Exploring a minibinder's interface with a DUF938 protein

The target is a DUF938 domain-containing protein from an unclassified Thioalkalivibrio, or possibly one domain of it: MEKPFAPSAEQNREPILQVLRAWFDRPGTVLEVGSGTGQHAVHFARHLPHLIWQPSDVQAHVQGIEAWRAEAGLENILPARILDASGPWPEAGFDYAFTANTAHIMHWPEVLAMLAGVSRVLRAGGVFAMYGPFARSGRHTAPSNAAFDQALRLSDPGMGVRDMDDLDREGLKQGLQIVCVVPMPADNFTLIWRRTRQEDAEPSTGSSLRRPS

The starting binder, 69 residues long, is: MIEKFKVGDLDIIVVVVPVDDDDDDDDVLVAIFVIPEGQSVADPMSSYTTYKFYVDKDGELLKEKKRNN

This is the structural model for those sequences.
Amino acid sequence: MEKPFAPSAEQNREPILQVLRAWFDRPGTVLEVGSGTGQHAVHFARHLPHLIWQPSDVQAHVQGIEAWRAEAGLENILPARILDASGPWPEAGFDYAFTANTAHIMHWPEVLAMLAGVSRVLRAGGVFAMYGPFARSGRHTAPSNAAFDQALRLSDPGMGVRDMDDLDREGLKQGLQIVCVVPMPADNFTLIWRRTRQEDAEPSTGSSLRRPS
Amino acid sequence: MIEKFKVGDLDIIVVVVPVDDDDDDDDVLVAIFVIPEGQSVADPMSSYTTYKFYVDKDGELLKEKKRNN
């Protein structure tokens, strides 16, 4: 019986839960990208019974998530699925997506793949919540985040605290837009994204006269 | 500024950053990441400790915090 444990997941679950109560307020299915130990999946499924929670991570972490799920005995949490951001994504139809503390430990191409994948699986108008540390407008938002960024980059120079304006710019290319920036304890944020609706059908052939962008 | 040390089975990373880049910022944060064997700041499932010391230009301790991750 081996349940992995992350102190950070226990420390941040209550502030995150309050944000999810506000933004994941209608019944629906949530894809969690990078469920880690599974502590968040169990906690949020238990306290948000109107949601059906789909945990996911790379294959190495799935057994630990299943240990947490099995002990919890909840009816609204699905078996963990294998999901690598750069690999295949599930079929569309999710109302929500959630990720915590992932963007700064991915390399940038994997962050872009995650934004693209989340956009593909969310229905129009779906909500994506991304929790973690972020820079803003080219500057760290706190000295603790600047220090953490340096420690990350010492471990892997492709990692690092991401700038929320860079994330918004790249998300917009995928049809995701940051609609709220929620300050969190410990110099963190939850970025709230909405999957934009494609109001015009994608043109079968784009005319340059139609759009300059 | 960043330095890495190995003390027994611990990796210790020391980072010094300014507290406020926009002002007359004589204050610094000294962050110390204490990382047990097999753990990493780059693994959200890891357990490690961070000590934060906020220090003025004269070396006086203004504030300190400890966080278990």
């Amino acid at each position: 019986m081996e349940k992995p444990f992350a102190p950070s997941a226990e420390q941040n679950r209550e502030p995150i839960l309050q944000v999810l109560r506000a933004w994941f307020d209608r019944p629906g299915t949530v894809l969690e990208v990078g469920s880690g130990t599974g502590q968040h999946a169990v906690h949020f499924a238990r306290h948000l019974p109107h949601l059906i929670w789909q945990p996911s991570d790379v294959q190495a972490h799935v057994q630990g998530i299943e240990a947490w799920r099995a002990e919890a005995g909840l009816e609204n949490i699905l078996p963990a699925r294998i999901l690598d951001a750069s690999g295949p994504w599930p079929e569309a139809g999710f109302d929500y997506a959630f990720t915590a503390n992932t963007a700064h430990i991915m390399h940038w191409p994997e962050v872009l793949a995650m934004l693209a994948g989340v956009s593909r699986v969310l229905r129009a108008g779906g909500v994506f919540a991304m929790y973690g540390p972020f820079a803003r407008s080219g500057r760290h938002t706190a000295p603790s985040n600047a220090a953490f960024d340096q420690a990350l980059r010492l471990s892997d120079p492709g990692m690092g605290v991401r700038d929320m304006d860079d994330l918004d710019r790249e998300g917009l290319k995928q049809g995701l837009q940051i609609v709220c920036v929620v300050p969190m304890p410990a110099d963190n944020f939850t970025l709230i994204w909405r999957r934009t609706r494609q109001e015009d059908a994608e043109p079968s052939t784009g005319s340059s006269l139609r759009r300059p962008s | 500024m960043i330095e890495k040390f190995k003390v027994g089975d611990l990796d210790i990373i020391v980072v010094v950053v300014p507290v406020d880049d926009d002002d007359d910022d004589d204050d610094v944060l000294v962050a110390i990441f204490v990382i047990p064997e097999g753990q990493s700041v780059a693994d959200p499932m890891s357990s490690y400790t961070t000590y934060k010391f906020y220090v003025d230009k004269d070396g006086e301790l203004l504030k300190e915090k400890k966080r278990n991750n």

The site centers on a target helix running from P143 to S155. The binder lays its strands against this helix, with V17 and L29 near one end, V15 and F33 in the middle, and I2, K4 and I13 at the other. A binder loop, V41 to M45, reaches from there toward target G36, T37, H61 and I105, while the last strand passes target Q11.

All structures and binding outcomes here are predictions, untested by experiment. Each mutant is built from the baseline, the best design so far, and compared with it.

The first mutant combines V17P, M45F and N68R. In the baseline, V17 rests on target P143, A146 and A147, M45 lies against target P4, G36, T37 and H61, and N68 makes a backbone hydrogen bond to target Q11. It would seem that these swaps leave predicted affinity far lower. F45 keeps methionine's partners, but P17 loses P143 and R68 gives up the hydrogen bond, only grazing target D187. Proline fits strands poorly and is a plausible culprit, though it is not tested alone.

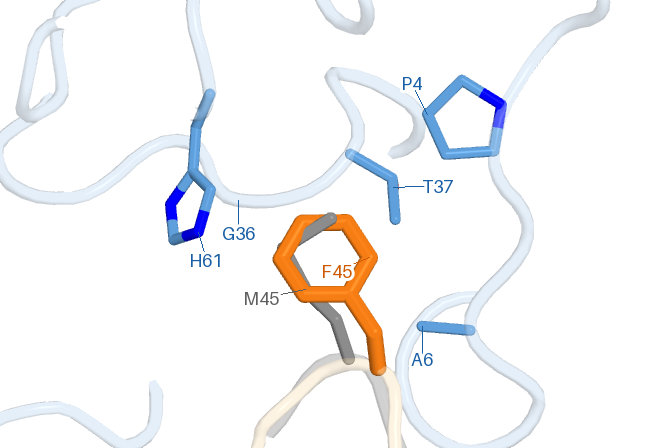
M45F beside target P4, A6, G36, T37 and H61, with the old side chain gray, the new one orange and target residues blue. Throughout, dashed lines are the polar contacts of just the one model drawn; the text counts only contacts that most of the models share.

Next come E37P, A42S and M45N. E37 has no lasting target contact, A42 touches target M159, and M45 occupies the patch just described. In the model, the trio renders the binder less sticky. P37 stays clear of the target, S42 adds a hydrogen bond to target S155, and N45 retains only G36 and T37. The new bond may not repay the lost packing or a stiffened loop.

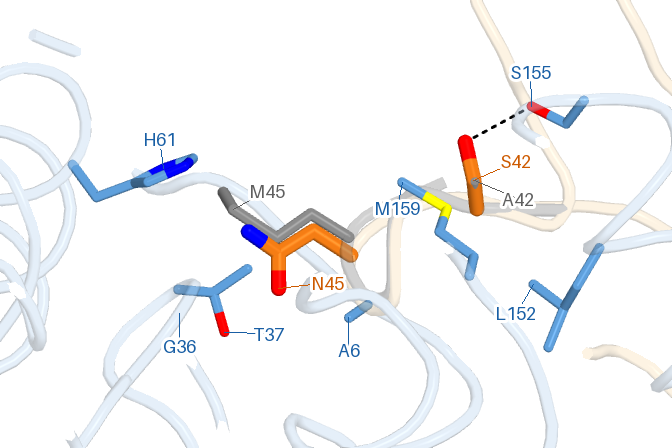
M45N and A42S with target G36, T37, H61, S155 and M159.

Y48N replaces a fourth-strand tyrosine that only brushes target F148. Predicted affinity is greatly diminished relative to the baseline, and the mutant cannot be placed reliably on the target. So faint a contact does not explain this. The ring may support the binder's own fold or the adjoining loop.

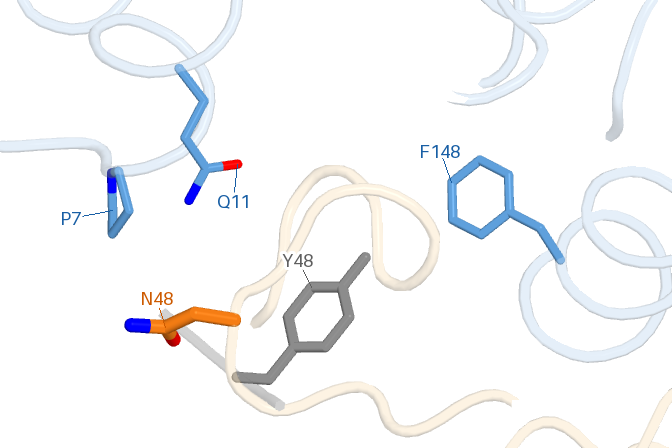
Y48N, laid onto the baseline pose, near target P7, Q11 and F148.

F33L alters the ring that sits on target A147, F148 and A151. With this swap, computed binding comes out much weaker. L33 just reaches A151. Alanines leave a shallow surface on a helix, and leucine, although hydrophobic, is probably too small to cover it.

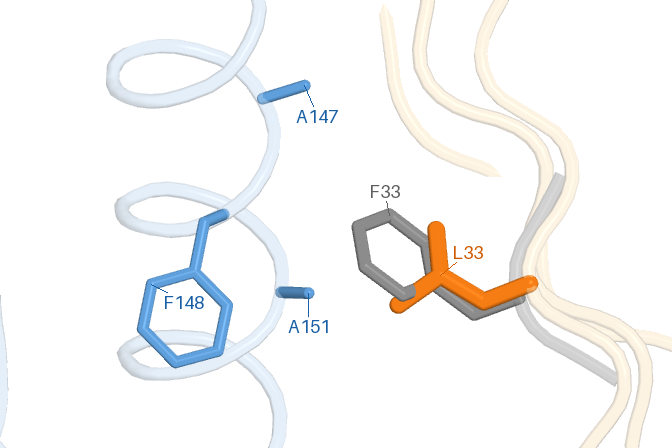
F33L facing target A147, F148 and A151.

Another mutant joins L10D, F33Y and M45N. L10 makes no steady contact, whereas F33 and M45 touch the helix and the T37 patch, respectively. The combination is predicted to be unfavorable. D10 remains out of contact. Y33 hydrogen-bonds to the backbone of target F148 but leaves A147, N45 bonds to target H61 and the T37 backbone, and binder N68 loses its bond to Q11. Added hydrogen bonds need not help, since polar groups must shed water to form them, but no single swap can be blamed.

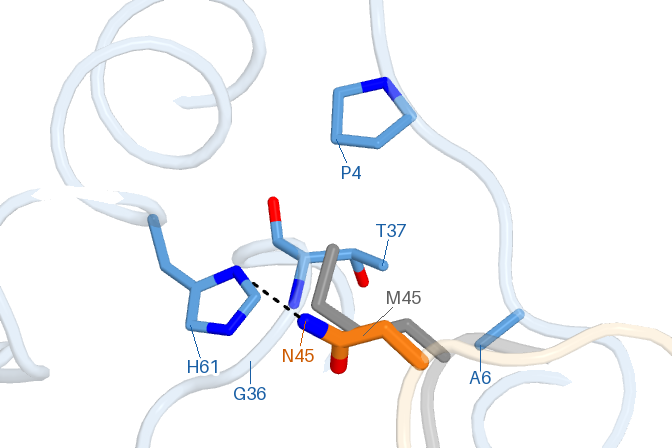
M45N among target P4, A6, G36, T37 and H61.

V17T, A31L and Y48R change the valine on target P143, A146 and A147, an alanine skimming target A147, and the tyrosine beside target F148. This variant shows a large loss in predicted affinity and has no dependable bound pose. Removing Y48 again may suffice, although polarity at 17 or crowding at 31 could contribute.

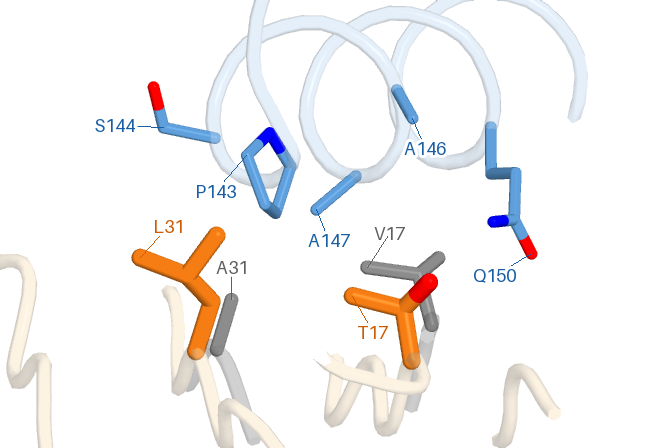
V17T and A31L opposite target P143, S144, A146, A147 and Q150.

N68Q lengthens the residue that bonds to target Q11. It would seem to leave predicted affinity about where it was. Q68 keeps the bond, as one might expect of an interaction made through the backbone. The baseline stands.

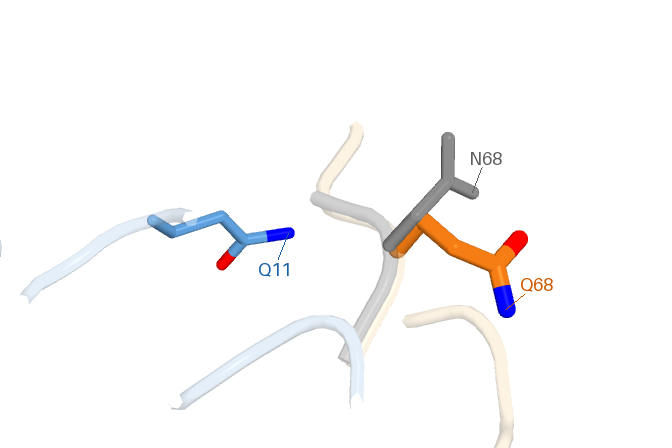
N68Q next to target Q11.

I2V, V41S and R67K follow together. I2 contacts target Q150 and L154, V41 contacts target A151 and L152, and R67 lightly touches target Q11 and A186. The swaps render the modelled binder far less sticky, with no trustworthy placement on the target. Trimming two hydrophobic contacts on the same helix is a likely cause, though the lysine's share is unknown.

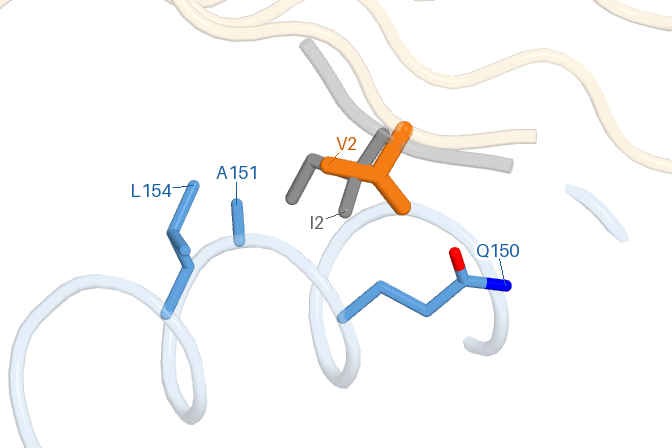
I2V near target Q150, A151 and L154.

P44I replaces the loop proline resting on target I105. Computed affinity falls sharply from the baseline. I44 finds no steady partner and the loop's contacts shift: binder V41 gains target F148 and S155, and binder A42 takes over I105, while binder M45 loses P4, T37 and H61. Proline's rigid ring probably holds this loop in shape.

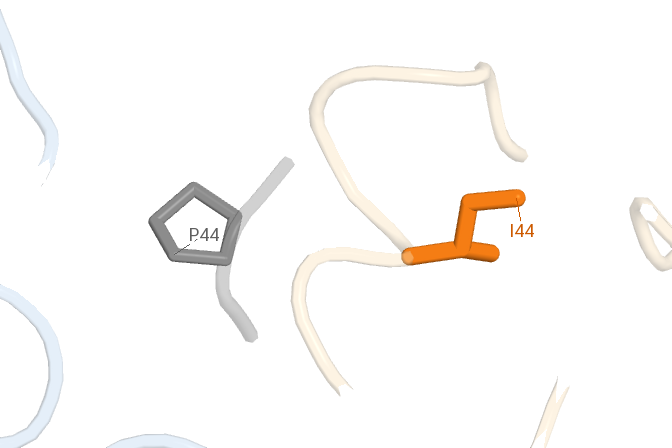
P44I, with the old binder laid onto the new pose and no target residue near enough to draw.

K52E reverses the charge of a fourth-strand residue lying against target S144. With it, predicted binding comes out much stronger, and this mutant becomes the baseline. E52 hardly touches S144 and binder L29 also leaves that serine, while elsewhere binder R67 forms a salt bridge with target D187. Removing an ill-placed lysine may let the binder settle differently, but the local contacts alone do not explain the gain.

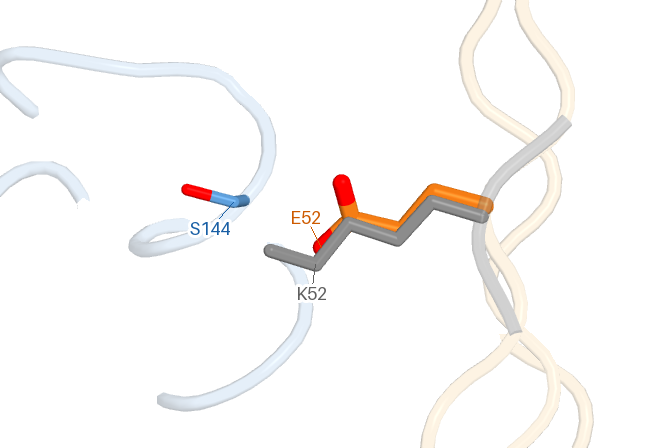
K52E beside target S144.

N68Q returns on the new baseline, where N68 still bonds to target Q11. Its predicted effect is about nil. The backbone bond again survives, suggesting that either amide serves, and N68 stays.

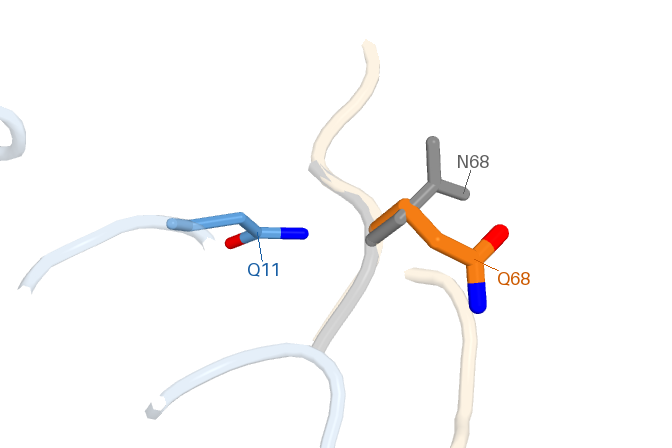
N68Q and its neighbor, target Q11.

The next swaps are I2T, K4L and L29E. I2 lies on target Q150 and L154, K4 on L154, and L29 on target P143. The variant suffers a steep loss in computed affinity. T2 hydrogen-bonds to Q150 but abandons L154, which L4 scarcely reaches. E29 keeps P143 and bonds to the target S144 backbone, and binder P44 loses target I105. Uncovering L154 may cost more than the polar contacts return.

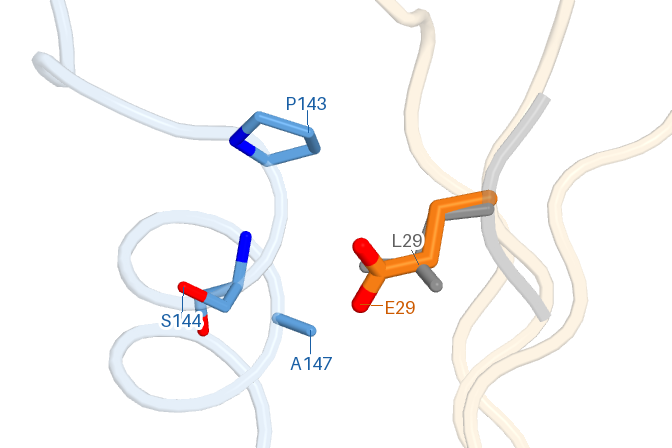
L29E with target P143, S144 and A147.

M45D, by itself, changes the methionine now touching target G36, T37 and H61. It would seem to leave predicted affinity roughly unchanged. D45 nestles against target A6 and T37 instead, so this patch apparently does not require a long hydrophobic side chain. The swap is not kept at this point.

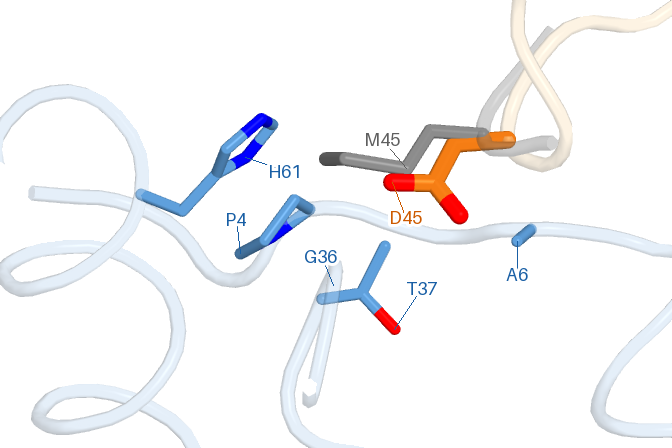
M45D near target P4, A6, G36, T37 and H61.

D20S alters a loop aspartate that forms a salt bridge with target R139. The modelled binder is hardly more or less sticky, and the baseline holds. S20 has no steady contact, and binder V19 slips off target P143. The bridge may be worth little because water competes for exposed charges.

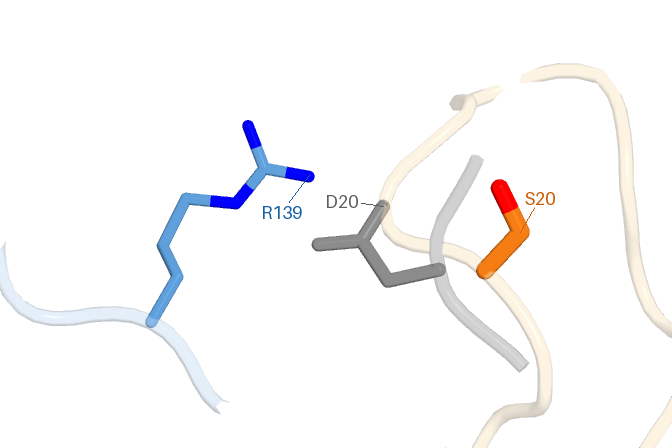
D20S by target R139.

V17I, P44F and R67H come as a set. V17 covers target P143, A146 and A147, P44 touches target I105 and makes a backbone bond to target S8, and R67 pairs with target D187. Predicted affinity is diminished versus the baseline. I17 preserves valine's contacts, but F44 moves onto target G36, T37 and H61, binder M45 loses H61, and H67 makes no lasting contact. The rearranged loop and the missing salt bridge are both suspects.

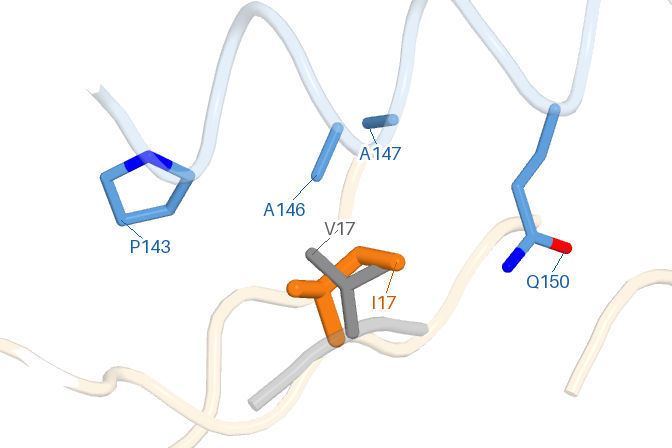
V17I against target P143, A146, A147 and Q150.

D21P, D26G and M45D combine swaps at two loop aspartates lacking steady target contacts with one at the methionine on target G36, T37 and H61. With these, computed binding comes out stronger, and all three enter the baseline. P21 and G26 remain off the target, while D45 touches target A6, G36 and T37 and hydrogen-bonds to the T37 backbone. Since M45D alone was neutral, the other swaps probably matter, perhaps by reshaping the acidic loop or easing repulsion within it. Their separate contributions are unknown.

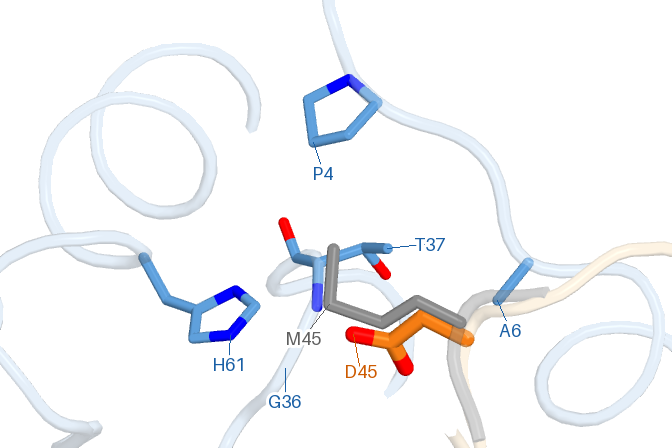
M45D with target P4, A6, G36, T37 and H61.

S47I enlarges a loop residue touching target P7. The predicted effect is negligible. I47 meets the same proline and gains no other partner, so its extra bulk seems to go unused. S47 stays.

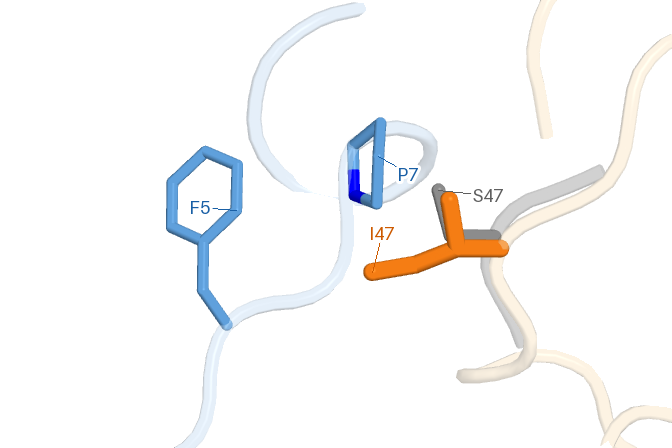
S47I alongside target F5 and P7.

The best design carries D21P, D26G, M45D and K52E. It is predicted to bind far better than the start, with a confidently modelled interface: MIEKFKVGDLDIIVVVVPVDPDDDDGDVLVAIFVIPEGQSVADPDSSYTTYEFYVDKDGELLKEKKRNN

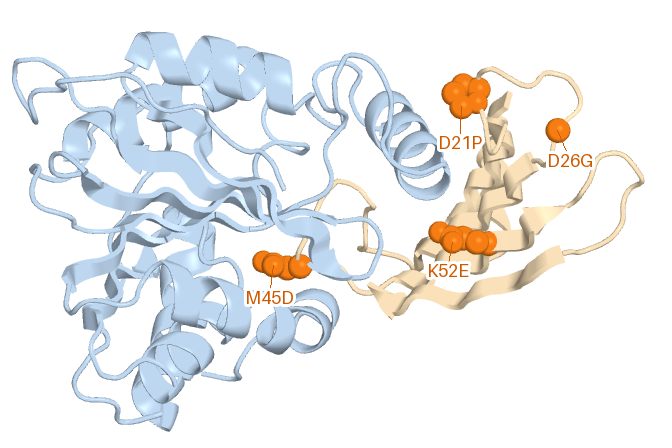
The final complex, with the target pale blue, the binder pale orange and side chains differing from the start as orange spheres.

For this target, the predictions favor broad nonpolar coverage of the helix. Binder F33 lies over target A147, F148 and A151, flanked by binder V15, V17, L29 and V41, while binder I2, I13 and K4 cover target L154. Binder P44 and Y48 are worth preserving, probably for shape as much as contact. Glutamate is preferred to lysine at binder position 52, and arginine at 67 supplies a partner for target D187. Aspartate suits binder position 45 in the company of P21 and G26, whereas positions 20, 47 and 68 allow some latitude. The models argue against shrinking F33, replacing P44 or Y48, and trading hydrophobic coverage for extra hydrogen bonds, although that last lesson rests on combined swaps.